The target here is a bacterial VapC-family toxin from Bacteroidota, the toxin half of a type II toxin-antitoxin pair; the sequence may be just one domain of it: MNGNKVVLDSNIIIYLTKKQVEGTFLLNYDEVYVSIVAYMEVLGFHFTDPQEQQGTEEFLRQVEIIHTDFLIADFVIGYRKTRKIKLPDAITLATARRLNADLITVNEQDFRGLDPLVRIVVPPLIDR

The site mixes grease and charge. Leu26, Leu27, Val32 and Phe59 form a nonpolar patch, with Asp30, Glu31 and Glu64 supplying negative charge and Gln62 sitting among them. The binder is a nanobody, and both chains are numbered straight along the sequence shown. Its first loop includes residues 29 to 33, its second 50 to 57, and its third 97 and 98. The starting parent is: EVQLVESGGGLVQAGGSLRLSCVASGISRPPSKMAWYRQPPGNERDWVATIFAEFTKEADSVKGRFTVSRDNAKNTLYLQMNSLEPEDTATYYCWDQRNDIWGQGTLVTVSS

Predicted starting complex, target first:
């Protein structure tokens, strides 16, 4: 089994639900993960369309949710000593590092260069 | 305990169709990524199709002829196989990524 692992940030999950990212790229990864923090951010989002909320909830039931442990916390502490980074972003990056996974995001600049062992991937966006 | 059971295999003439099912039991939440593989006689297991959420991909050798789908309410994975060829003869297995488990397989034999 040759495989890549991926962690999705919260914005990517929103983009998938709103069909702003074409999601078949996820099939190229063997394992798809979401941090508990991204889970909380997404389901705490105020959806104006109930069908988008329902679709988001259904998507999240089908991914593996990763809780923050002390190993992830150690990475977070290191990141925040190196750079001013928001805590949820640091946890998401640390989760990818802990799992040896790619991080998929629309906001590459927030993560660029902070952890060279985590590949940052920006998927193709669907205009319109 | 999670278990996968395939069904729907059998003998079919070339050009025919079959629909395979894989029922997952012992699951407390919807399965994550699932896939179909096949093992032709005397050969290694080959990837056939993958589904994750609503997204699907089929191997090039079966693209346009086979369609993978899933009914999460029934915890059932399907493989619709059309325009079958003798080269499709194999034991077909379903795979669940979350638990890394396989079913027992269902034999498909396509005759000329």
């Amino acid at each position: 089994m040759n495989g890549n692992k991926v962690v999705l940030d919260s914005n990517i999950i929103i983009y998938l639900t709103k069909k702003q990212v074409e999601g078949t790229f996820l099939l190229n990864y063997d394992e798809v993960y979401v941090s508990i923090v991204a889970y909380m951010e997404v389901l705490g989002f105020h959806f104006t369309d109930p069908q988008e909320q329902q679709g988001t909830e259904e998507f999240l039931r089908q991914v593996e949710i990763i809780h923050t442990d002390f190993l992830i916390a150690d990475f977070v502490i290191g990141y925040r000593k190196t750079r001013k980074i928001k805590l949820p972003d640091a946890i998401t990056l640390a989760t990818a590092r802990r799992l040896n996974a790619d991080l998929i995001t629309v906001n590459e600049q927030d993560f660029r260069g902070l952890d060279p062992l985590v590949r940052i991937v920006v998927p193709p966006l669907i205009d319109r | 305990e999670v278990q996968l059971v395939e069904s729907g295999g059998g003998l079919v003439q070339a050009g025919g169709s079959l629909r395979l099912s894989c029922v997952a039991s012992g699951i407390s939440r919807p399965p994550s990524k699932m896939a179909w593989y096949r093992q032709p006689p005397g050969n290694e297991r080959d990837w056939v199709a993958t589904i994750f959420a609503e997204f699907t991909k089929e191997a090039d050798s079966v693209k346009g002829r086979f369609t993978v789908s899933r009914d999460n309410a029934k915890n059932t994975l399907y493989l619709q196989m059309n325009s079958l060829e003798p080269e499709d003869t194999a034991t077909y297995y379903c795979w669940d990524q979350r638990n890394d488990i396989w079913g027992q397989g269902t034999l498909v034999t396509v005759s000329s």

Every structure and every binding outcome below is a computed estimate, and none has been tested at the bench. Each round makes two swaps at once, so the pair shares the result.

In the first round, the binder with threonine in place of Ser32 and serine in place of Ile51 should bind the target less avidly than the parent. In the parent, Ser32 only grazes the target's Gln62 and Ile51 only grazes its Leu27. The variant's modelled pose is too uncertain to read, so the contacts don't explain the drop. The parent stays.

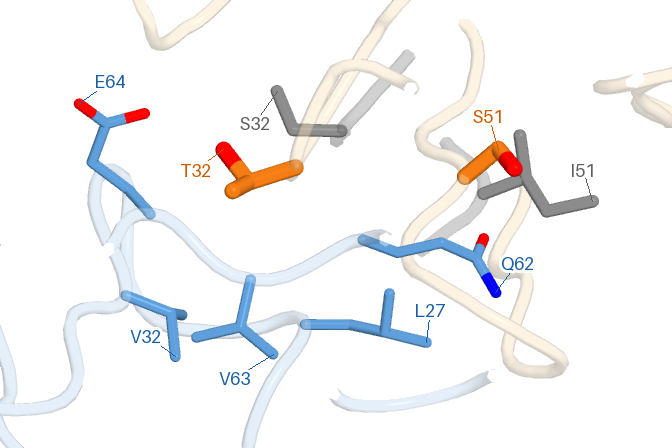
Threonine in place of Ser32 and serine in place of Ile51, old side chains gray and new ones orange, near the target's Leu27, Gln62 and Glu64 in blue. Only one of the repeated predictions is pictured each time, with dashes for its possible hydrogen bonds; the text follows the consensus of the predictions, so the two can differ.

Next, if the binder is given isoleucine in place of Phe52 and valine in place of Ala53, it will likely bind the target far better. Phe52 sits against the target's Leu26, Val32 and Phe59; Ile52 keeps the first two and trades Phe59 for Leu27. Val53 keeps Ala53's contact with Phe59 and adds Gln62. Arg29 and Ser32 also gain hydrogen bonds to the target's backbone, at Leu60 and Gln62. My inference is that two compact nonpolar side chains suit this greasy patch. This becomes the new parent.

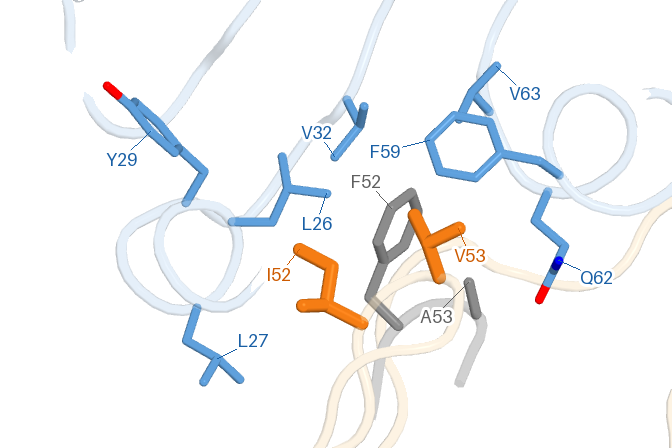
Isoleucine in place of Phe52 and valine in place of Ala53, near the target's Leu26, Leu27, Val32 and Phe59.

The next variant, with leucine in place of Arg29 and valine in place of Pro30, is, modelled in complex with the target, seemingly a weaker binder than the parent. Arg29 hydrogen-bonds to the backbone of the target's Leu60 and Arg61, while Leu29 finds no steady partner. Val30 keeps Pro30's contact with Gln62 but loses Arg61. Ser32's hydrogen bond goes too. Probably leucine, with no polar group on its side chain, can't replace what arginine does. The parent stays.

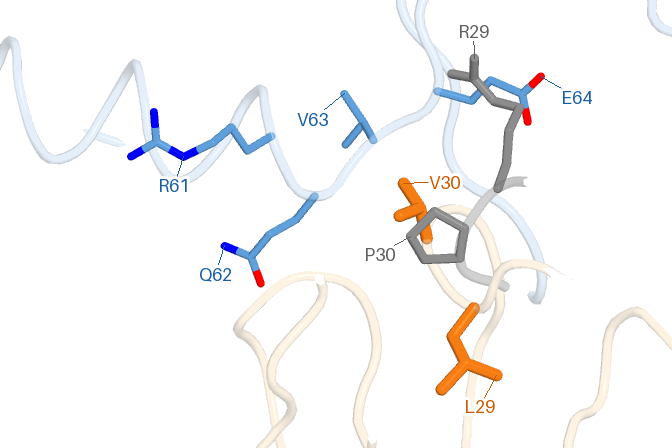
Leucine in place of Arg29 and valine in place of Pro30, with the old binder laid onto the new pose, near the target's Arg61, Gln62 and Glu64.

In the following round, the binder with glycine in place of Ser32 and glutamine in place of Arg98 should bind the target less avidly than the parent. Ser32's side chain hydrogen-bonds to the backbone of Gln62, and Gly32, having no side chain, just brushes that residue. Gln98 makes only light contact with Asp30, Glu31 and Glu64, much as Arg98 did with Glu64 alone. The lost serine hydrogen bond may matter more than the new ones from Arg29 to Val63's backbone and from Gln97 to Asp30. The parent stays.

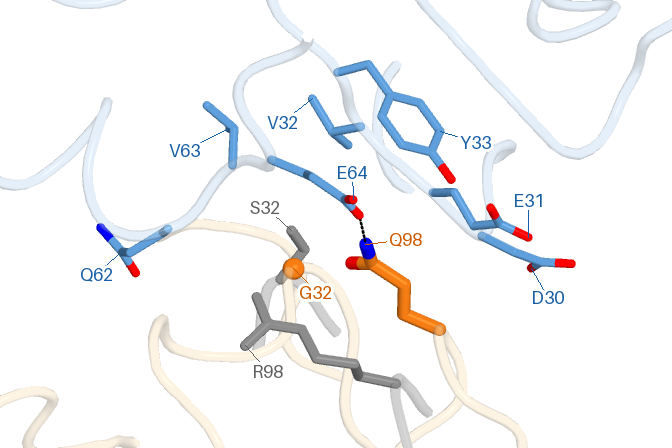
Glycine in place of Ser32 and glutamine in place of Arg98, near the target's Asp30, Glu31, Gln62 and Glu64.

Now the second loop again: if the binder is given isoleucine in place of Ser32 and leucine in place of Phe55, it will likely bind the target far worse. The parent has Ser32 hydrogen-bonded to Gln62's backbone and Phe55 resting on the target's Gly23 and Leu26. The variant's pose can't be trusted, so its contacts are unknown. One plausible factor is that isoleucine's side chain can't hydrogen-bond. The parent stays.

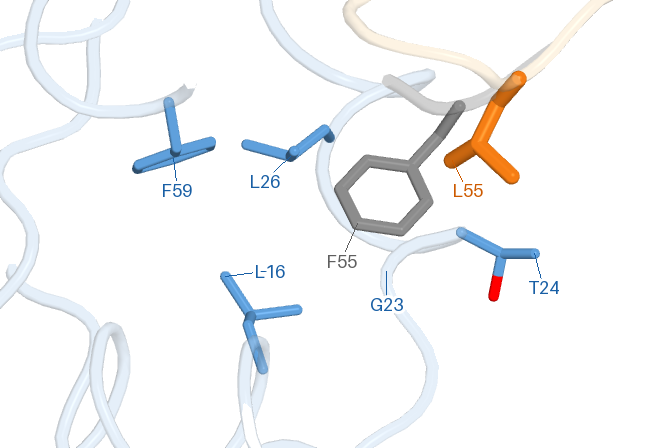
Leucine in place of Phe55, near the target's Gly23, Thr24, Leu26 and Phe59.

Back in the first loop, the variant with asparagine in place of Arg29 and tyrosine in place of Lys33, modelled in complex with the target, is seemingly a much weaker binder. In the parent, Arg29 holds the backbone at Leu60 and Arg61, and Lys33 forms a salt bridge with Asp30 and a hydrogen bond to Tyr29's backbone. The new pose is unreliable, but both swaps remove positive charge, and tyrosine can't make that salt bridge. The parent stays.

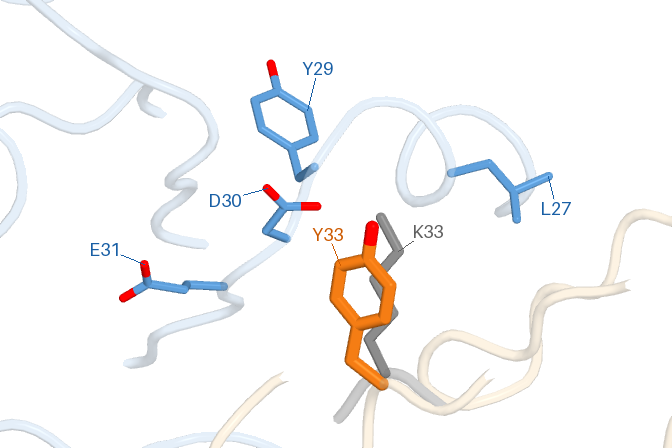
Tyrosine in place of Lys33, laid onto the earlier design's pose, near the target's Leu27, Tyr29, Asp30 and Glu31.

For the next round, the binder with phenylalanine in place of Glu54 and asparagine in place of Gln97 should bind the target about as avidly as the parent. Glu54 barely meets Phe59 and Gln62, whereas Phe54 settles against Phe59. Asn97 stays against Asp30, as Gln97 did. Arg29 picks up a salt bridge with Glu64, but its hydrogen bond to Leu60 and Ser32's to Gln62 disappear. Gains and losses may simply cancel. The parent stays.

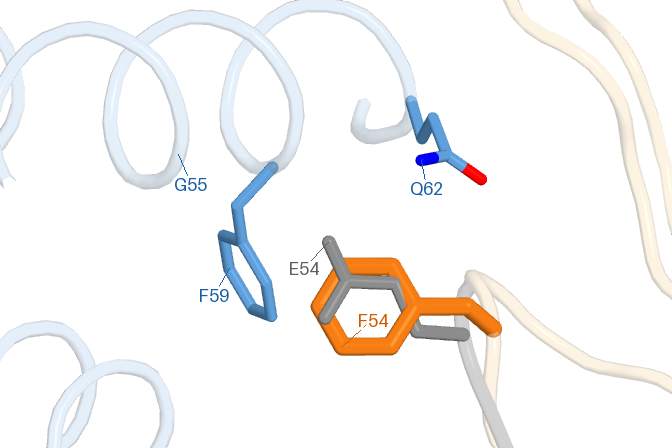
Phenylalanine in place of Glu54, near the target's Gly55, Phe59 and Gln62.

Then, if the binder is given glutamine in place of Arg29 and serine in place of Val53, it will likely bind the target far worse. Arg29 has its backbone hydrogen bonds at Leu60 and Arg61 to lose, and Val53 its packing on Phe59 and Gln62. No dependable pose shows what replaces them. Serine is smaller and more polar than valine, which probably suits Phe59 poorly. The parent stays.

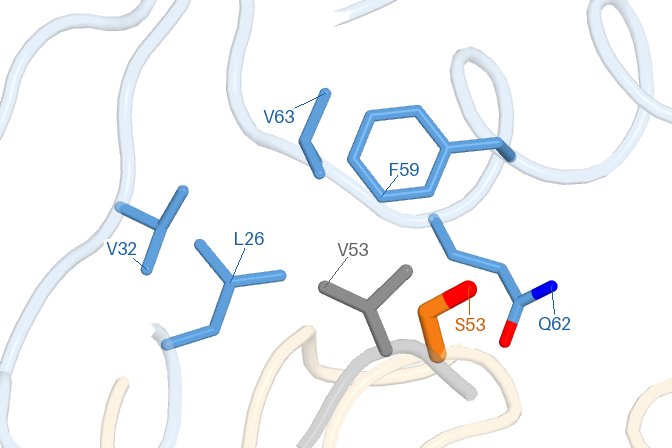
Serine in place of Val53, near the target's Val32, Phe59, Gln62 and Val63.

The next variant, with proline in place of Arg29 and glutamine in place of Glu54, is, modelled in complex with the target, seemingly a weaker binder. Pro29 holds no steady contact where Arg29 had its hydrogen bonds, and Ser32's bond to Gln62 is lost as well. Gln54 grazes Phe59 and Gln62 just as Glu54 did. Val53 gains packing on Val32 and Val63, apparently not enough to make up for an uncharged residue at 29. The parent stays.

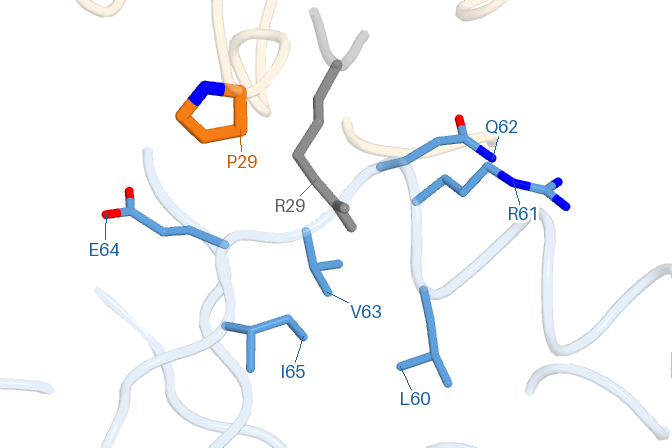
Proline in place of Arg29, near the target's Leu60, Arg61, Gln62 and Glu64.

After that, the binder with leucine in place of Ser32 and leucine in place of Lys57 should bind the target far less avidly than the parent. Leu32 gives up the hydrogen bond to Gln62's backbone and lies against Glu31, Val32 and Gln62. Leu57 still rests on Leu27, as Lys57 did. Elsewhere, Arg29 loses Leu60 and Ile52 loses Val32. Extra contact doesn't help here, perhaps because a nonpolar side chain is a poor neighbour for Glu31. The parent stays.

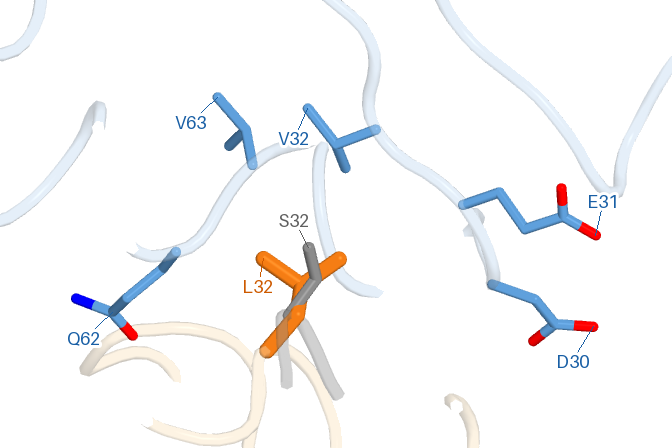
Leucine in place of Ser32, near the target's Asp30, Glu31, Val32 and Gln62.

Next door, if the binder is given aspartate in place of Pro30 and serine in place of Thr56, it will likely bind the target worse. Pro30 leans on Arg61 and Gln62. Asp30 of the binder keeps Gln62 and adds a salt bridge and a backbone-to-backbone hydrogen bond with Arg61. Ser56 touches Leu27 as lightly as Thr56 did. On paper that looks like a gain, so the contacts don't explain the result. The parent stays.

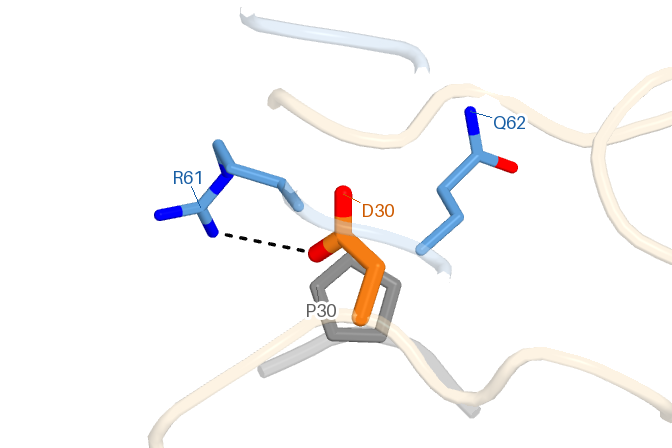
Aspartate in place of Pro30, near the target's Arg61 and Gln62.

The following variant, with valine in place of Pro30 and tyrosine in place of Phe55, is, modelled in complex with the target, seemingly a stronger binder than the parent. Val30 keeps Gln62 and drops Arg61. Tyr55 keeps Phe55's contacts with Gly23 and Leu26 and adds Phe59. Around them, Arg29 gains a hydrogen bond to Val63's backbone, Val53 reaches Val32, and Glu54 forms a salt bridge with Lys19. Tyrosine likely works because it keeps the aromatic ring. This pair is carried forward as the new parent.

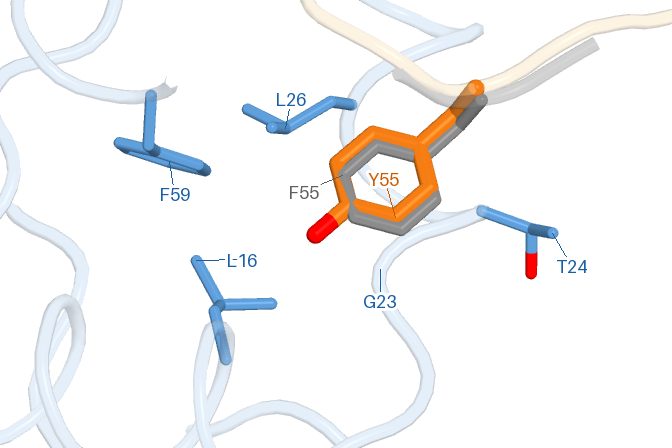
Tyrosine in place of Phe55, near the target's Gly23, Thr24, Leu26 and Phe59.

From there, the binder with glycine in place of Pro31 and lysine in place of Gln97 should bind the target about as avidly as the parent. Pro31 barely meets Gln62, while Gly31 makes backbone-to-backbone hydrogen bonds with Val32 and Gln62. Lys97 stays against Asp30, like Gln97. Meanwhile Arg29 loses its contacts with Leu60, Arg61's side chain and Val63, which may offset the gains. The parent stays.

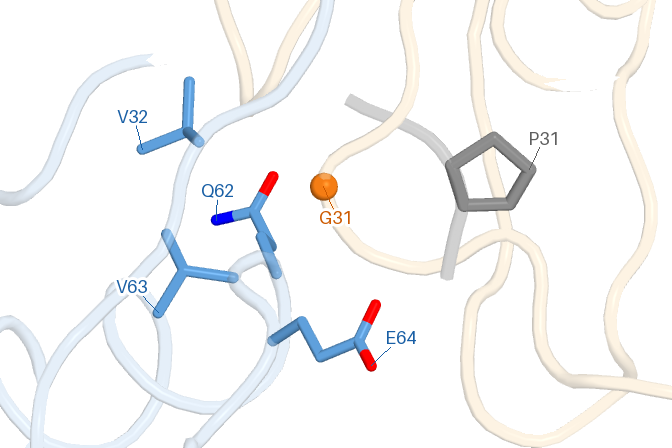
Glycine in place of Pro31, with the old binder laid onto the new pose, near the target's Val32, Gln62 and Glu64.

In the next round, if the binder is given leucine in place of Val53 and serine in place of Tyr55, it will likely bind the target far worse. Leu53 actually spreads further than Val53, adding Leu26 and Val63. Ser55 keeps only a hydrogen bond to Gly23's backbone, where Tyr55 packed on Gly23, Leu26 and Phe59. The missing aromatic ring is the likelier culprit, though the pair can't prove it. The parent stays.

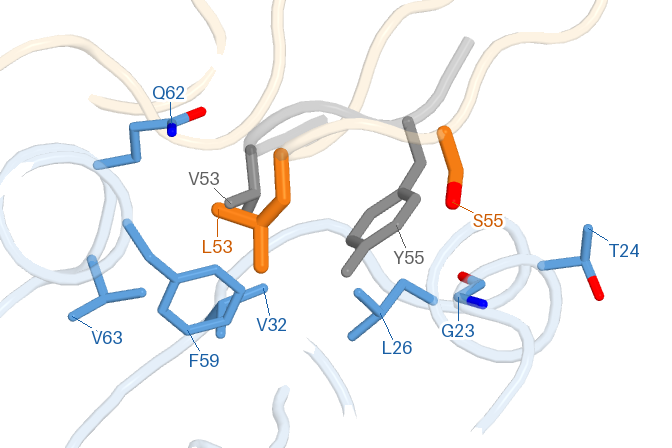
Leucine in place of Val53 and serine in place of Tyr55, near the target's Gly23, Leu26, Val32 and Phe59.

Another variant, with aspartate in place of Ser32 and lysine in place of Ile52, is, modelled in complex with the target, seemingly a much weaker binder. Ser32 has its hydrogen bond to Gln62's backbone, and Ile52 nestles against Leu26, Leu27 and Val32. The new pose isn't reliable, but a charged lysine is probably a bad match for three nonpolar side chains. The parent stays.

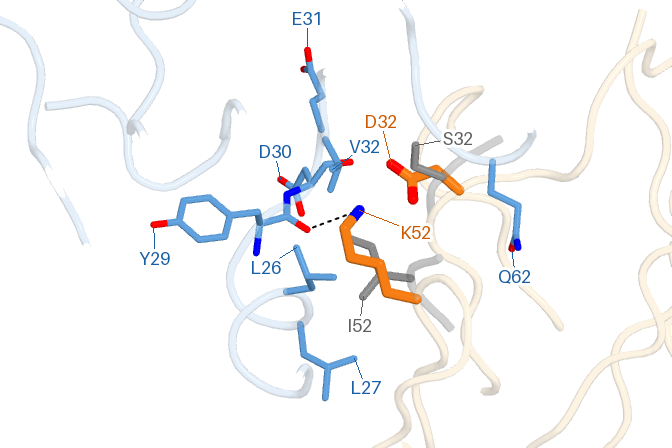
Lysine in place of Ile52 and aspartate in place of Ser32, near the target's Leu26, Leu27, Val32 and Gln62.

In this round, the binder with tyrosine in place of Lys33 and tyrosine in place of Arg98 should bind the target far less avidly than the parent. Lys33 forms a salt bridge with Asp30, and Arg98 forms one with Glu64. The variant has no trustworthy pose, but neutral tyrosine can't replace either salt bridge. The parent stays.

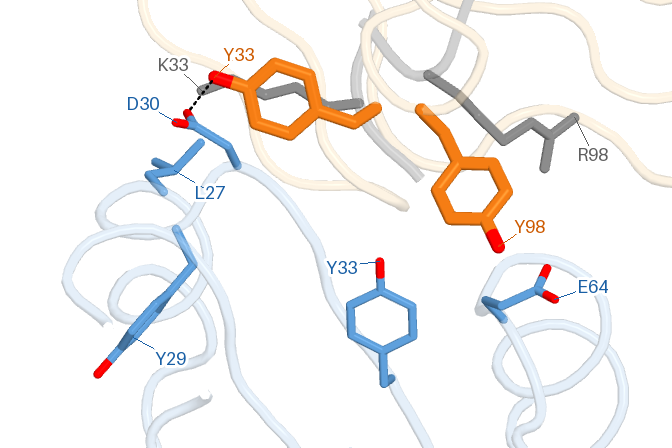
Tyrosine in place of Lys33 and tyrosine in place of Arg98, near the target's Leu27, Tyr29, Asp30 and Glu64.

That leaves the parent with Val30, Ile52, Val53 and Tyr55 as the best overall, predicted to bind far better than the starting design, with moderate confidence in its modelled interface: EVQLVESGGGLVQAGGSLRLSCVASGISRVPSKMAWYRQPPGNERDWVATIIVEYTKEADSVKGRFTVSRDNAKNTLYLQMNSLEPEDTATYYCWDQRNDIWGQGTLVTVSS

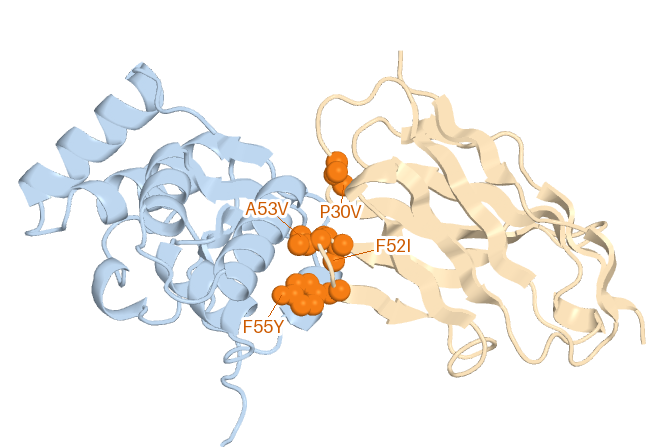
The whole final complex, target pale blue and binder pale orange, with the side chains that differ from the start as orange spheres.

So what does this target want? The predictions favor a nonpolar core in the second loop: isoleucine at 52 against Leu26, Leu27 and Val32, valine at 53 against Phe59, and an aromatic residue at 55 over Gly23 and Leu26. Polar or charged swaps in that core all sit in pairs that fare far worse, as do leucine at 53 and leucine at 55.

Around it, they favor keeping Arg29 for the backbone from Leu60 to Val63, Lys33 for Asp30 and Arg98 for Glu64. Every pair that replaces one of these is predicted to be weaker. Ser32 looks just as demanding: threonine, glycine, isoleucine, leucine and aspartate all appear in poorer pairs, and its small hydrogen-bonding side chain seems to suit Gln62's backbone.

Position 30 is less clear, since valine appears in one weaker pair and one stronger one. Positions 31 and 97 look more forgiving, and 54 accepts phenylalanine without apparent cost. What to avoid is removing positive charge opposite the acids, putting polar groups into the greasy patch, or judging a swap by how much it touches: leucine at 32 and aspartate at 30 both gain contacts in pairs that are predicted to lose. Because swaps always came in twos, treat each single-position lesson as a strong hint rather than proof.